Interviewer: How does a binder grip a surface where charged and greasy side chains lie intermingled across a helix and its neighbouring strands? That is the problem facing a nanobody against this DUF4911 domain-containing protein from Leptotrichiaceae.

The target is: MIDYEYIIKIDRKDIDIMNKITEAYEGIGNIRTLSASEGLVKILTNKYFLNDVDLMLEKIRKVFKINVEVLSIKKWEGEI

The starting nanobody is: QGQLVESGGGLVQPGGSLRLSCADAGDTSSSILTAWYRQAPGKERELVARINSFGIIIYADFVKGRFTISRDNAKSTLYLQMNSLKPEDTAMYYCARTDPGDDISGRDYWGQGTRVTVSA

Co-folded model of the target and the binder:
């Protein structure tokens, strides 16, 4: 069940590693690239994993030194 | 690090307002998440509102625009303005802070809670 959508901007060079890191956190969210050239990705998650996604993004920013900018977190309206 | 003390609870009539405060005497500069939760008797604790380290606010569905979370970083204080209160809002209200922890998990800090009773 999907409740929330994170829209995230990162540097283009970091998209592949961002996807791999998020996939390694299996089960907390589904990441998809919106625009590789603009560095835009989204993460789809549910209300039970919101804190886990926030903690993952903080680790990505602080440990992996990836410039993560969360543009929005919105209620999921049913479109993938 | 961090002692959380809630205040502002009380007894109000339906339709009334309360403003909850959460004073945090600790160093909050590293916080990942701050939030209000509530727990009614016999029910599980549930999220009311949260602000993450990116400044993005999420409200639970039952809030429906009636509550506003805010944070004053200079005073290390988290607020919950509650308007249009209903009897179903009767609960113990807790503030919480999540800081970076060891491996993957954060470290959670909880206050003792402040009681809100909405009764005719």
């Amino acid at each position: 069940m999907i409740d929330y959508e994170y829209i995230i901007k990162i540097d283009r060079k970091d998209i592949d590693i961002m996807n791999k890191i998020t996939e390694a956190y299996e089960g907390i969210g589904n990441i998809r690239t919106l625009s590789a050239s603009e560095g835009l990705v989204k993460i789809l998650t549910n209300k039970y994993f919101l804190n886990d996604v926030d903690l993952m993004l903080e680790k990505i920013r602080k440990v992996f030194k990836i410039n993560v900018e969360v543009l929005s977190i919105k209620k999921w309206e049913g479109e993938i | 690090q961090g002692q959380l003390v809630e205040s502002g609870g009380g007894l109000v009539q339906p339709g009334g307002s309360l403003r909850l405060s959460c004073a945090d005497a600790g160093d909050t500069s590293s916080s990942i998440l701050t939030a209000w939760y509530r727990q009614a008797p016999g029910k599980e604790r549930e999220l009311v509102a949260r602000i993450n380290s990116f400044g993005i606010i999420i409200y639970a569905d039952f809030v429906k625009g009636r509550f506003t979370i805010s944070r004053d970083n200079a005073k290390s204080t988290l607020y919950l303005q509650m308007n249009s209160l209903k009897p179903e809002d009767t609960a113990m209200y807790y503030c919480a802070r999540t800081d970076p922890g060891d491996d993957i998990s954060g470290r959670d800090y909880w206050g003792q809670g402040t009681r809100v009773t909405v009764s005719a």

Designer: Every structure and binding effect we discuss is a computational prediction, not a measurement. Numbering runs sequentially along each chain, without an antibody scheme. Each variant is built on the running best and compared with it.

Interviewer: Binder Ser53, in CDR2, just grazes target Glu58 and Arg61. Can you tell me whether Ser53Tyr damages the interface?

Designer: Yes, predicted binding suffers badly, and no reliable pose emerges. A large ring probably lacks room this close to the helix.

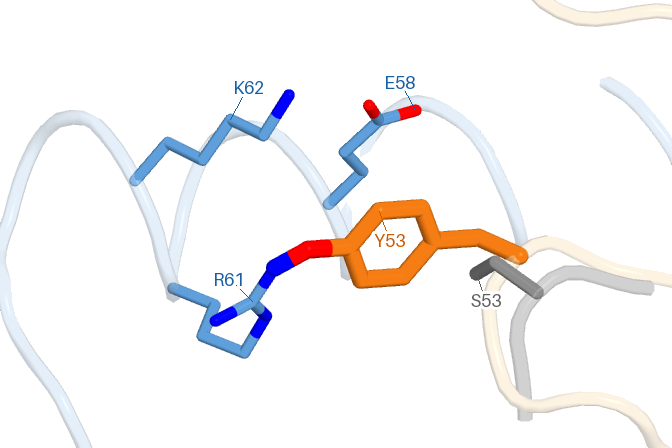
Ser53Tyr, with the old side chain gray, the new one orange, and target Glu58, Arg61 and Lys62 blue. Throughout, dashed lines are the polar contacts of just the one model drawn; only those that persist from model to model count as bonds in the text.

Interviewer: Binder Phe54, also in CDR2, rests against target Leu57, Arg61, Val68 and Val70. Is Phe54Tyr predicted to be the better binder?

Designer: No, it is predicted to be far worse, with an uncertain placement. The added hydroxyl may be costly to bury in this largely nonpolar patch.

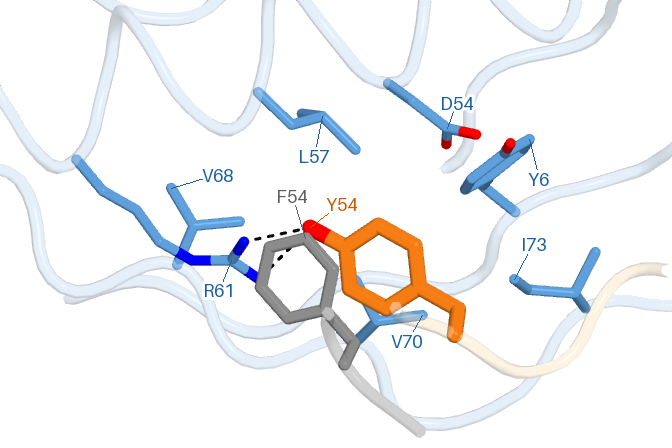
Phe54Tyr near target Leu57, Arg61, Val68 and Val70.

Interviewer: Binder Asn52, in CDR2, touches and hydrogen-bonds to target Asp54. True or false: Asn52Tyr would favor binding.

Designer: False; it is expected to disfavor binding strongly. No dependable complex forms, possibly because tyrosine cannot fit where the short amide sits.

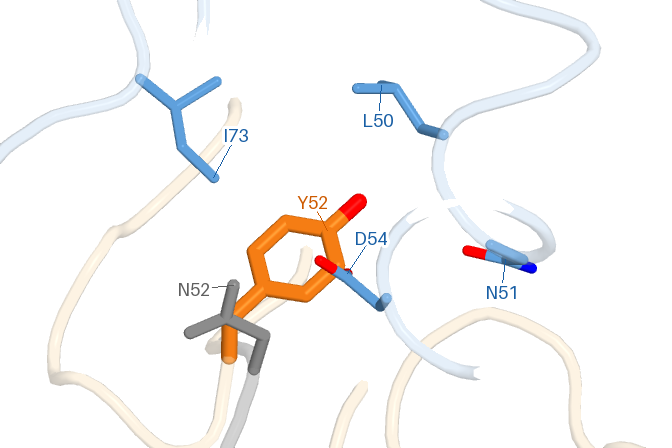
Asn52Tyr, overlaid on the earlier pose, near target Leu50, Asn51, Asp54 and Ile73.

Interviewer: Binder Arg50, in CDR2, lies against target Leu50, hydrogen-bonds to Asn51 and forms a salt bridge with Asp54. Assess whether Arg50Ala gains or loses affinity.

Designer: It is predicted to lose a great deal, leaving no convincing pose. A methyl group offers neither charge nor hydrogen bonds, which likely explains the loss.

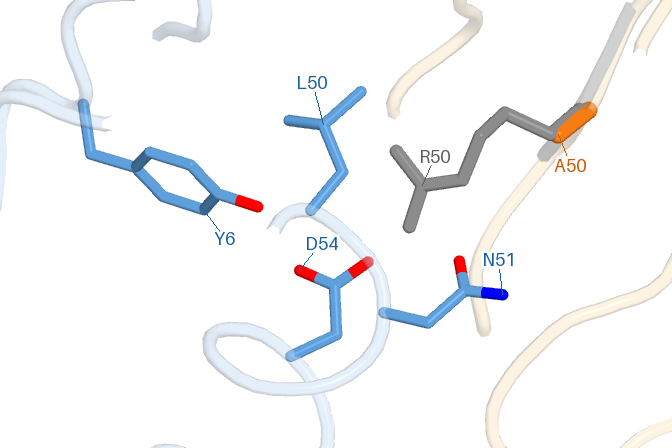
Arg50Ala, overlaid on the earlier pose, near target Leu50, Asn51 and Asp54.

Interviewer: Back at binder Phe54, on the target's leucine and valine patch, does Phe54His damage the interface?

Designer: Yes, modelled binding suffers severely, and the placement is unreliable. Histidine is smaller and more polar, so it probably covers that patch poorly.

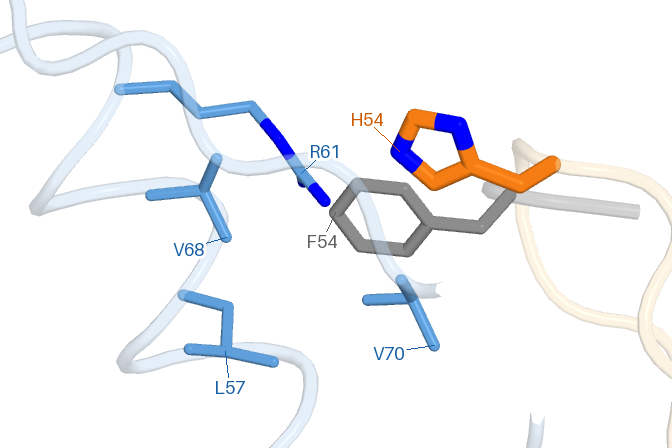
Phe54His beside target Leu57, Arg61, Val68 and Val70.

Interviewer: Binder Tyr59, in CDR2, only brushes target Tyr4. Is Tyr59Lys the better binder?

Designer: No, it is predicted to be worse, with no trustworthy pose. So faint a contact does not explain that, though the ring might support the nanobody's own structure.

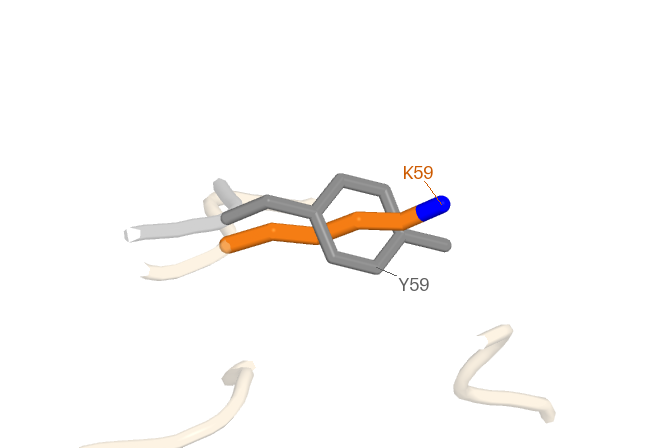
Tyr59Lys, with no target residue close enough to draw.

Interviewer: Binder Arg50 pairs with target Asn51 and Asp54. True or false: Arg50Ser would favor binding.

Designer: False; computed binding falls sharply, and the pose is unresolved. Serine can hydrogen-bond, but it is uncharged and presumably too short to reach those partners.

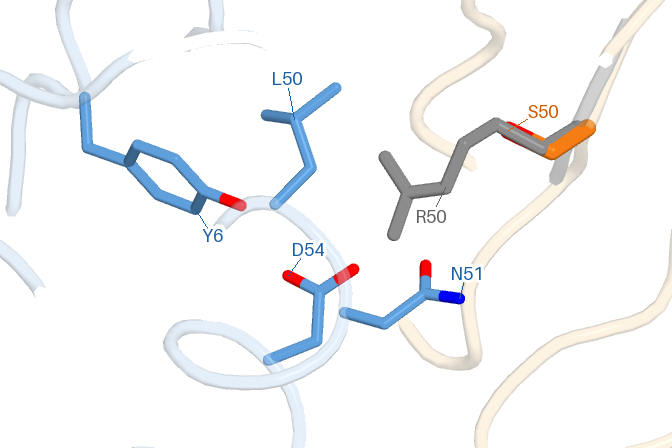
Arg50Ser, overlaid on the earlier pose, near target Leu50, Asn51 and Asp54.

Interviewer: Binder Phe54 spans the target's helical Leu57 and Arg61 and the nearby Val68 and Val70. Is Phe54Trp likely to gain or lose affinity?

Designer: It is predicted to gain, and becomes the running best. Tryptophan keeps those contacts, reaches target Glu69 and hydrogen-bonds to the backbone of Val68, although binder Asn52 loses its hydrogen bond to target Asp54. The indole seems to combine broad nonpolar coverage with a well-placed donor, as neither tyrosine nor histidine does.

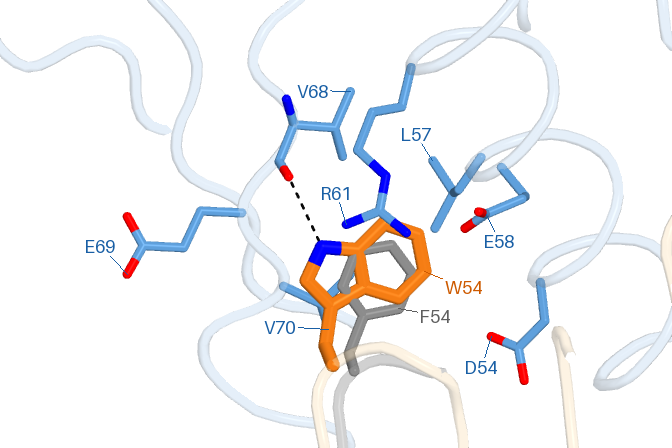
Phe54Trp among target Leu57, Arg61, Val68, Glu69 and Val70.

Interviewer: Binder Gly101, in CDR3, scarcely meets target Lys59. Would Gly101Gln damage the interface?

Designer: Yes, binding is expected to suffer. Glutamine finds no lasting partner. Binder Asn52 regains its hydrogen bond, but binder Ile32 leaves target Leu55 and Glu58, and binder Asp103 trades a backbone hydrogen bond to target Lys59 for a salt bridge. Glycine may permit a loop shape that glutamine disturbs.

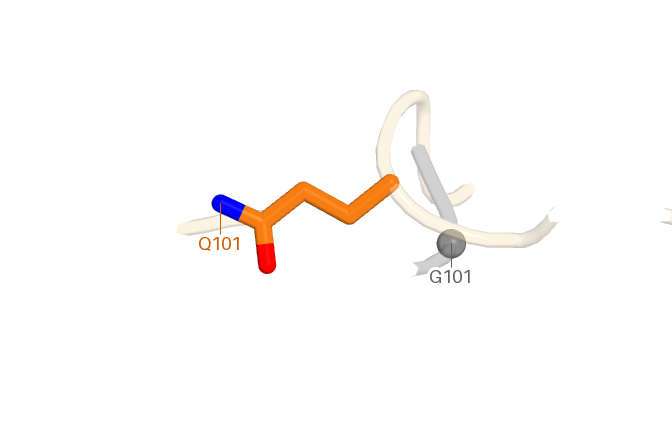
Gly101Gln, with no target residue within drawing range.

Interviewer: With Trp54 in place, binder Arg50 still bonds to target Asn51 and Asp54. Is Arg50Ser the better binder on this background?

Designer: No, it is again predicted to be far worse, without a credible pose. The tryptophan apparently cannot make up for those polar links.

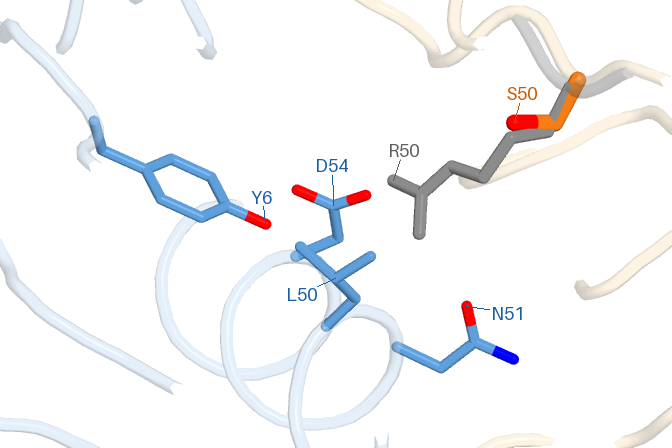
Arg50Ser, superimposed on the earlier pose, beside target Tyr6, Leu50, Asn51 and Asp54.

Interviewer: Binder Leu33, in CDR1, sits against target Asn51. True or false: relative to the running best, Leu33Tyr would favor binding.

Designer: False; it is predicted to disfavor binding. Tyrosine keeps the contact and adds a hydrogen bond to target Asn51, but one that binder Ser53 makes to target Glu58 in the running best disappears. The bulkier ring may shift the neighbouring loop, so a new bond need not be a net gain.

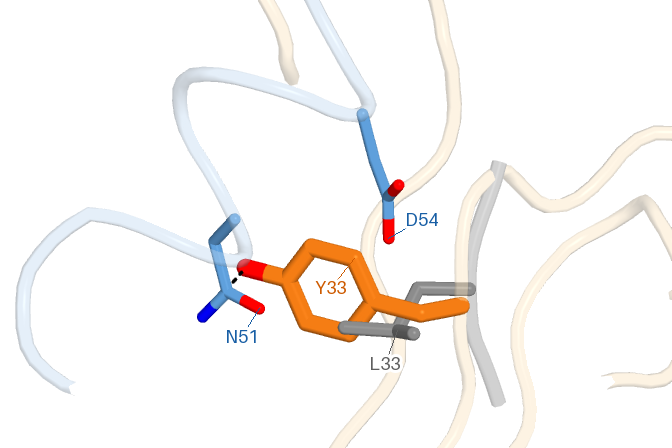
Leu33Tyr beside target Asn51 and Asp54.

Interviewer: Assess Arg50Thr, which replaces the binder's partner for target Asn51 and Asp54. Does affinity rise or fall?

Designer: Predicted affinity falls steeply, and no clear pose remains. Threonine fares like alanine and serine, suggesting that this position needs arginine's reach and charge.

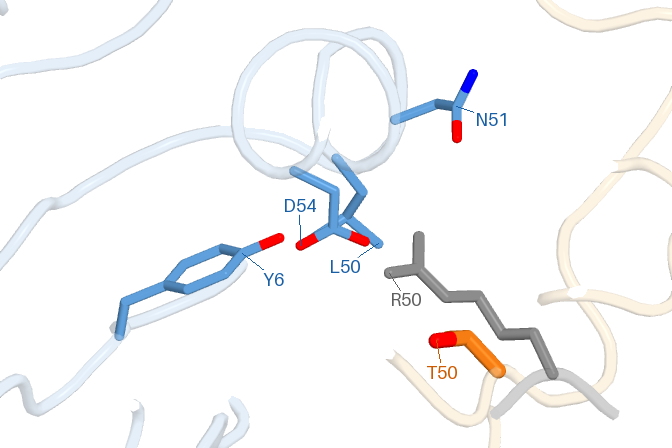
Arg50Thr near target Tyr6, Leu50, Asn51 and Asp54.

Interviewer: Binder Pro100, in CDR3, makes glancing contact with target Lys62. Does Pro100Trp damage the interface?

Designer: No, it benefits predicted binding and joins Trp54 in the running best. The new ring lies against target Lys59 and Val63. Lysine has a hydrocarbon stem beneath its charge, so the pair plausibly offers a nonpolar ledge.

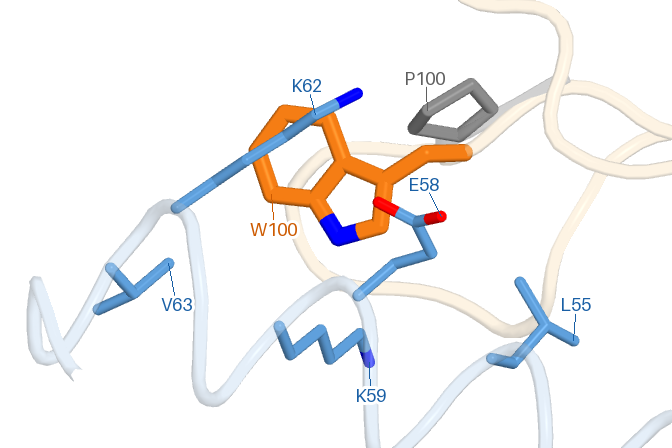
Pro100Trp near target Lys59, Lys62 and Val63.

Interviewer: Binder Trp54 now contacts target Leu57, Glu58, Arg61, Val68, Glu69 and Val70, and keeps its hydrogen bond to the backbone. Is Trp54Val the better binder?

Designer: No, it is predicted to be much worse, and cannot be placed reliably. Valine lacks both the broad ring and the donor, so being hydrophobic appears insufficient here.

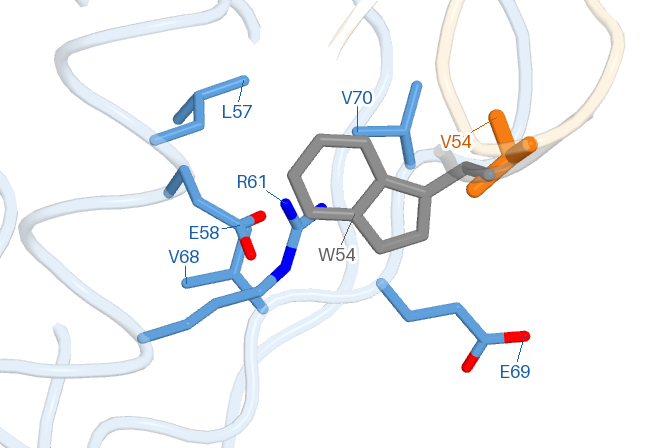
Trp54Val among target Leu57, Arg61, Val68 and Val70.

Interviewer: Binder Ile104, in CDR3, hardly reaches target Lys59. True or false: Ile104Phe would favor binding.

Designer: True, by prediction, and the edit is carried into the running best. Phenylalanine settles against target Glu58, Lys59, Lys62 and Val63. Its longer, flat side chain probably covers helix surface that isoleucine misses.

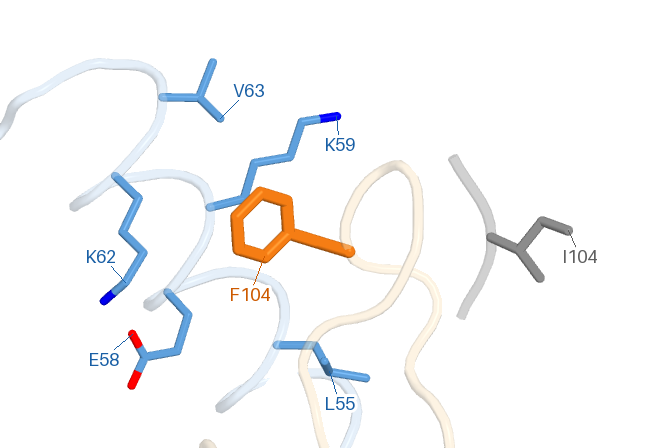
Ile104Phe, with the old binder overlaid on the new pose, near target Glu58, Lys59, Lys62 and Val63.

Interviewer: Binder Asp99, in CDR3, lightly touches target Leu55. Assess whether Asp99Val gains or loses affinity.

Designer: It is expected to lose affinity. Valine makes no stable target contact, and binder Phe104 slips off target Glu58, although binder Leu33 picks up target Asp54. The aspartate may help shape CDR3, but the contacts do not settle that.

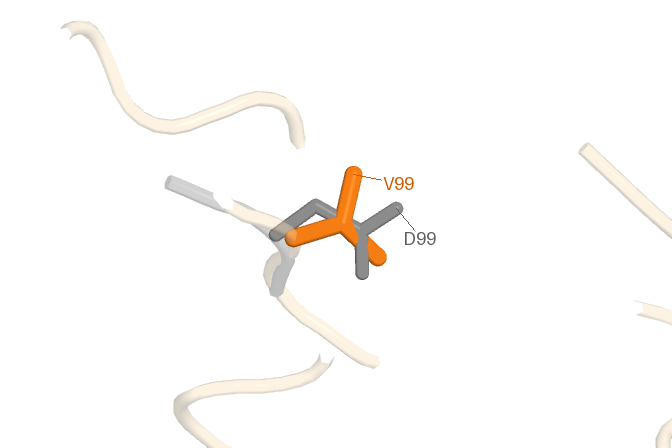
Asp99Val, with no target residue near enough to show.

Interviewer: Which variant ranks highest overall?

Designer: The one carrying Phe54Trp, Pro100Trp and Ile104Phe. It is predicted to bind far better than the start, with a confidently modelled interface.

Its sequence is: QGQLVESGGGLVQPGGSLRLSCADAGDTSSSILTAWYRQAPGKERELVARINSWGIIIYADFVKGRFTISRDNAKSTLYLQMNSLKPEDTAMYYCARTDWGDDFSGRDYWGQGTRVTVSA

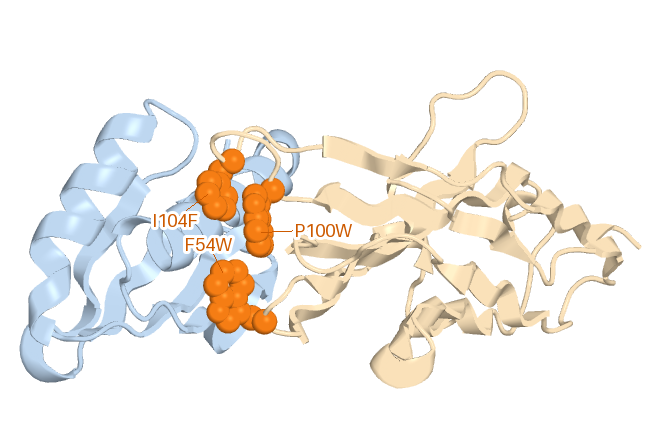
The whole final complex, with the target pale blue, the binder pale orange and the side chains that differ from the start as orange spheres.

Interviewer: So what does this target want from a binder?

Designer: The predictions favor two anchors in CDR2. One is arginine at binder position 50, reaching target Asn51 and Asp54. The other is tryptophan at binder position 54, covering the patch around target Leu57 and Val70 while bonding to the Val68 backbone. They also favor aromatics in CDR3: in the final model, Phe104 lies along the helix from target Glu58 to Val63, and binder Trp100 now rests on target Lys62.

Around these, binder Ile32, Leu33, Ile56 and Ile58 supply packing, and the small Ser53 hydrogen-bonds to target Glu58 and Arg61. Binder Asp61 and Asp103 form salt bridges with target Lys75 and Lys59 respectively, though no variant isolates their worth.

On the binder, the predictions argue most strongly against short neutral residues at 50, tyrosine at 52 or 53, and tyrosine, histidine or valine at 54. They also favor keeping Leu33, Tyr59, Asp99 and Gly101 over the replacements tried, so a residue with little target contact is not necessarily free to change.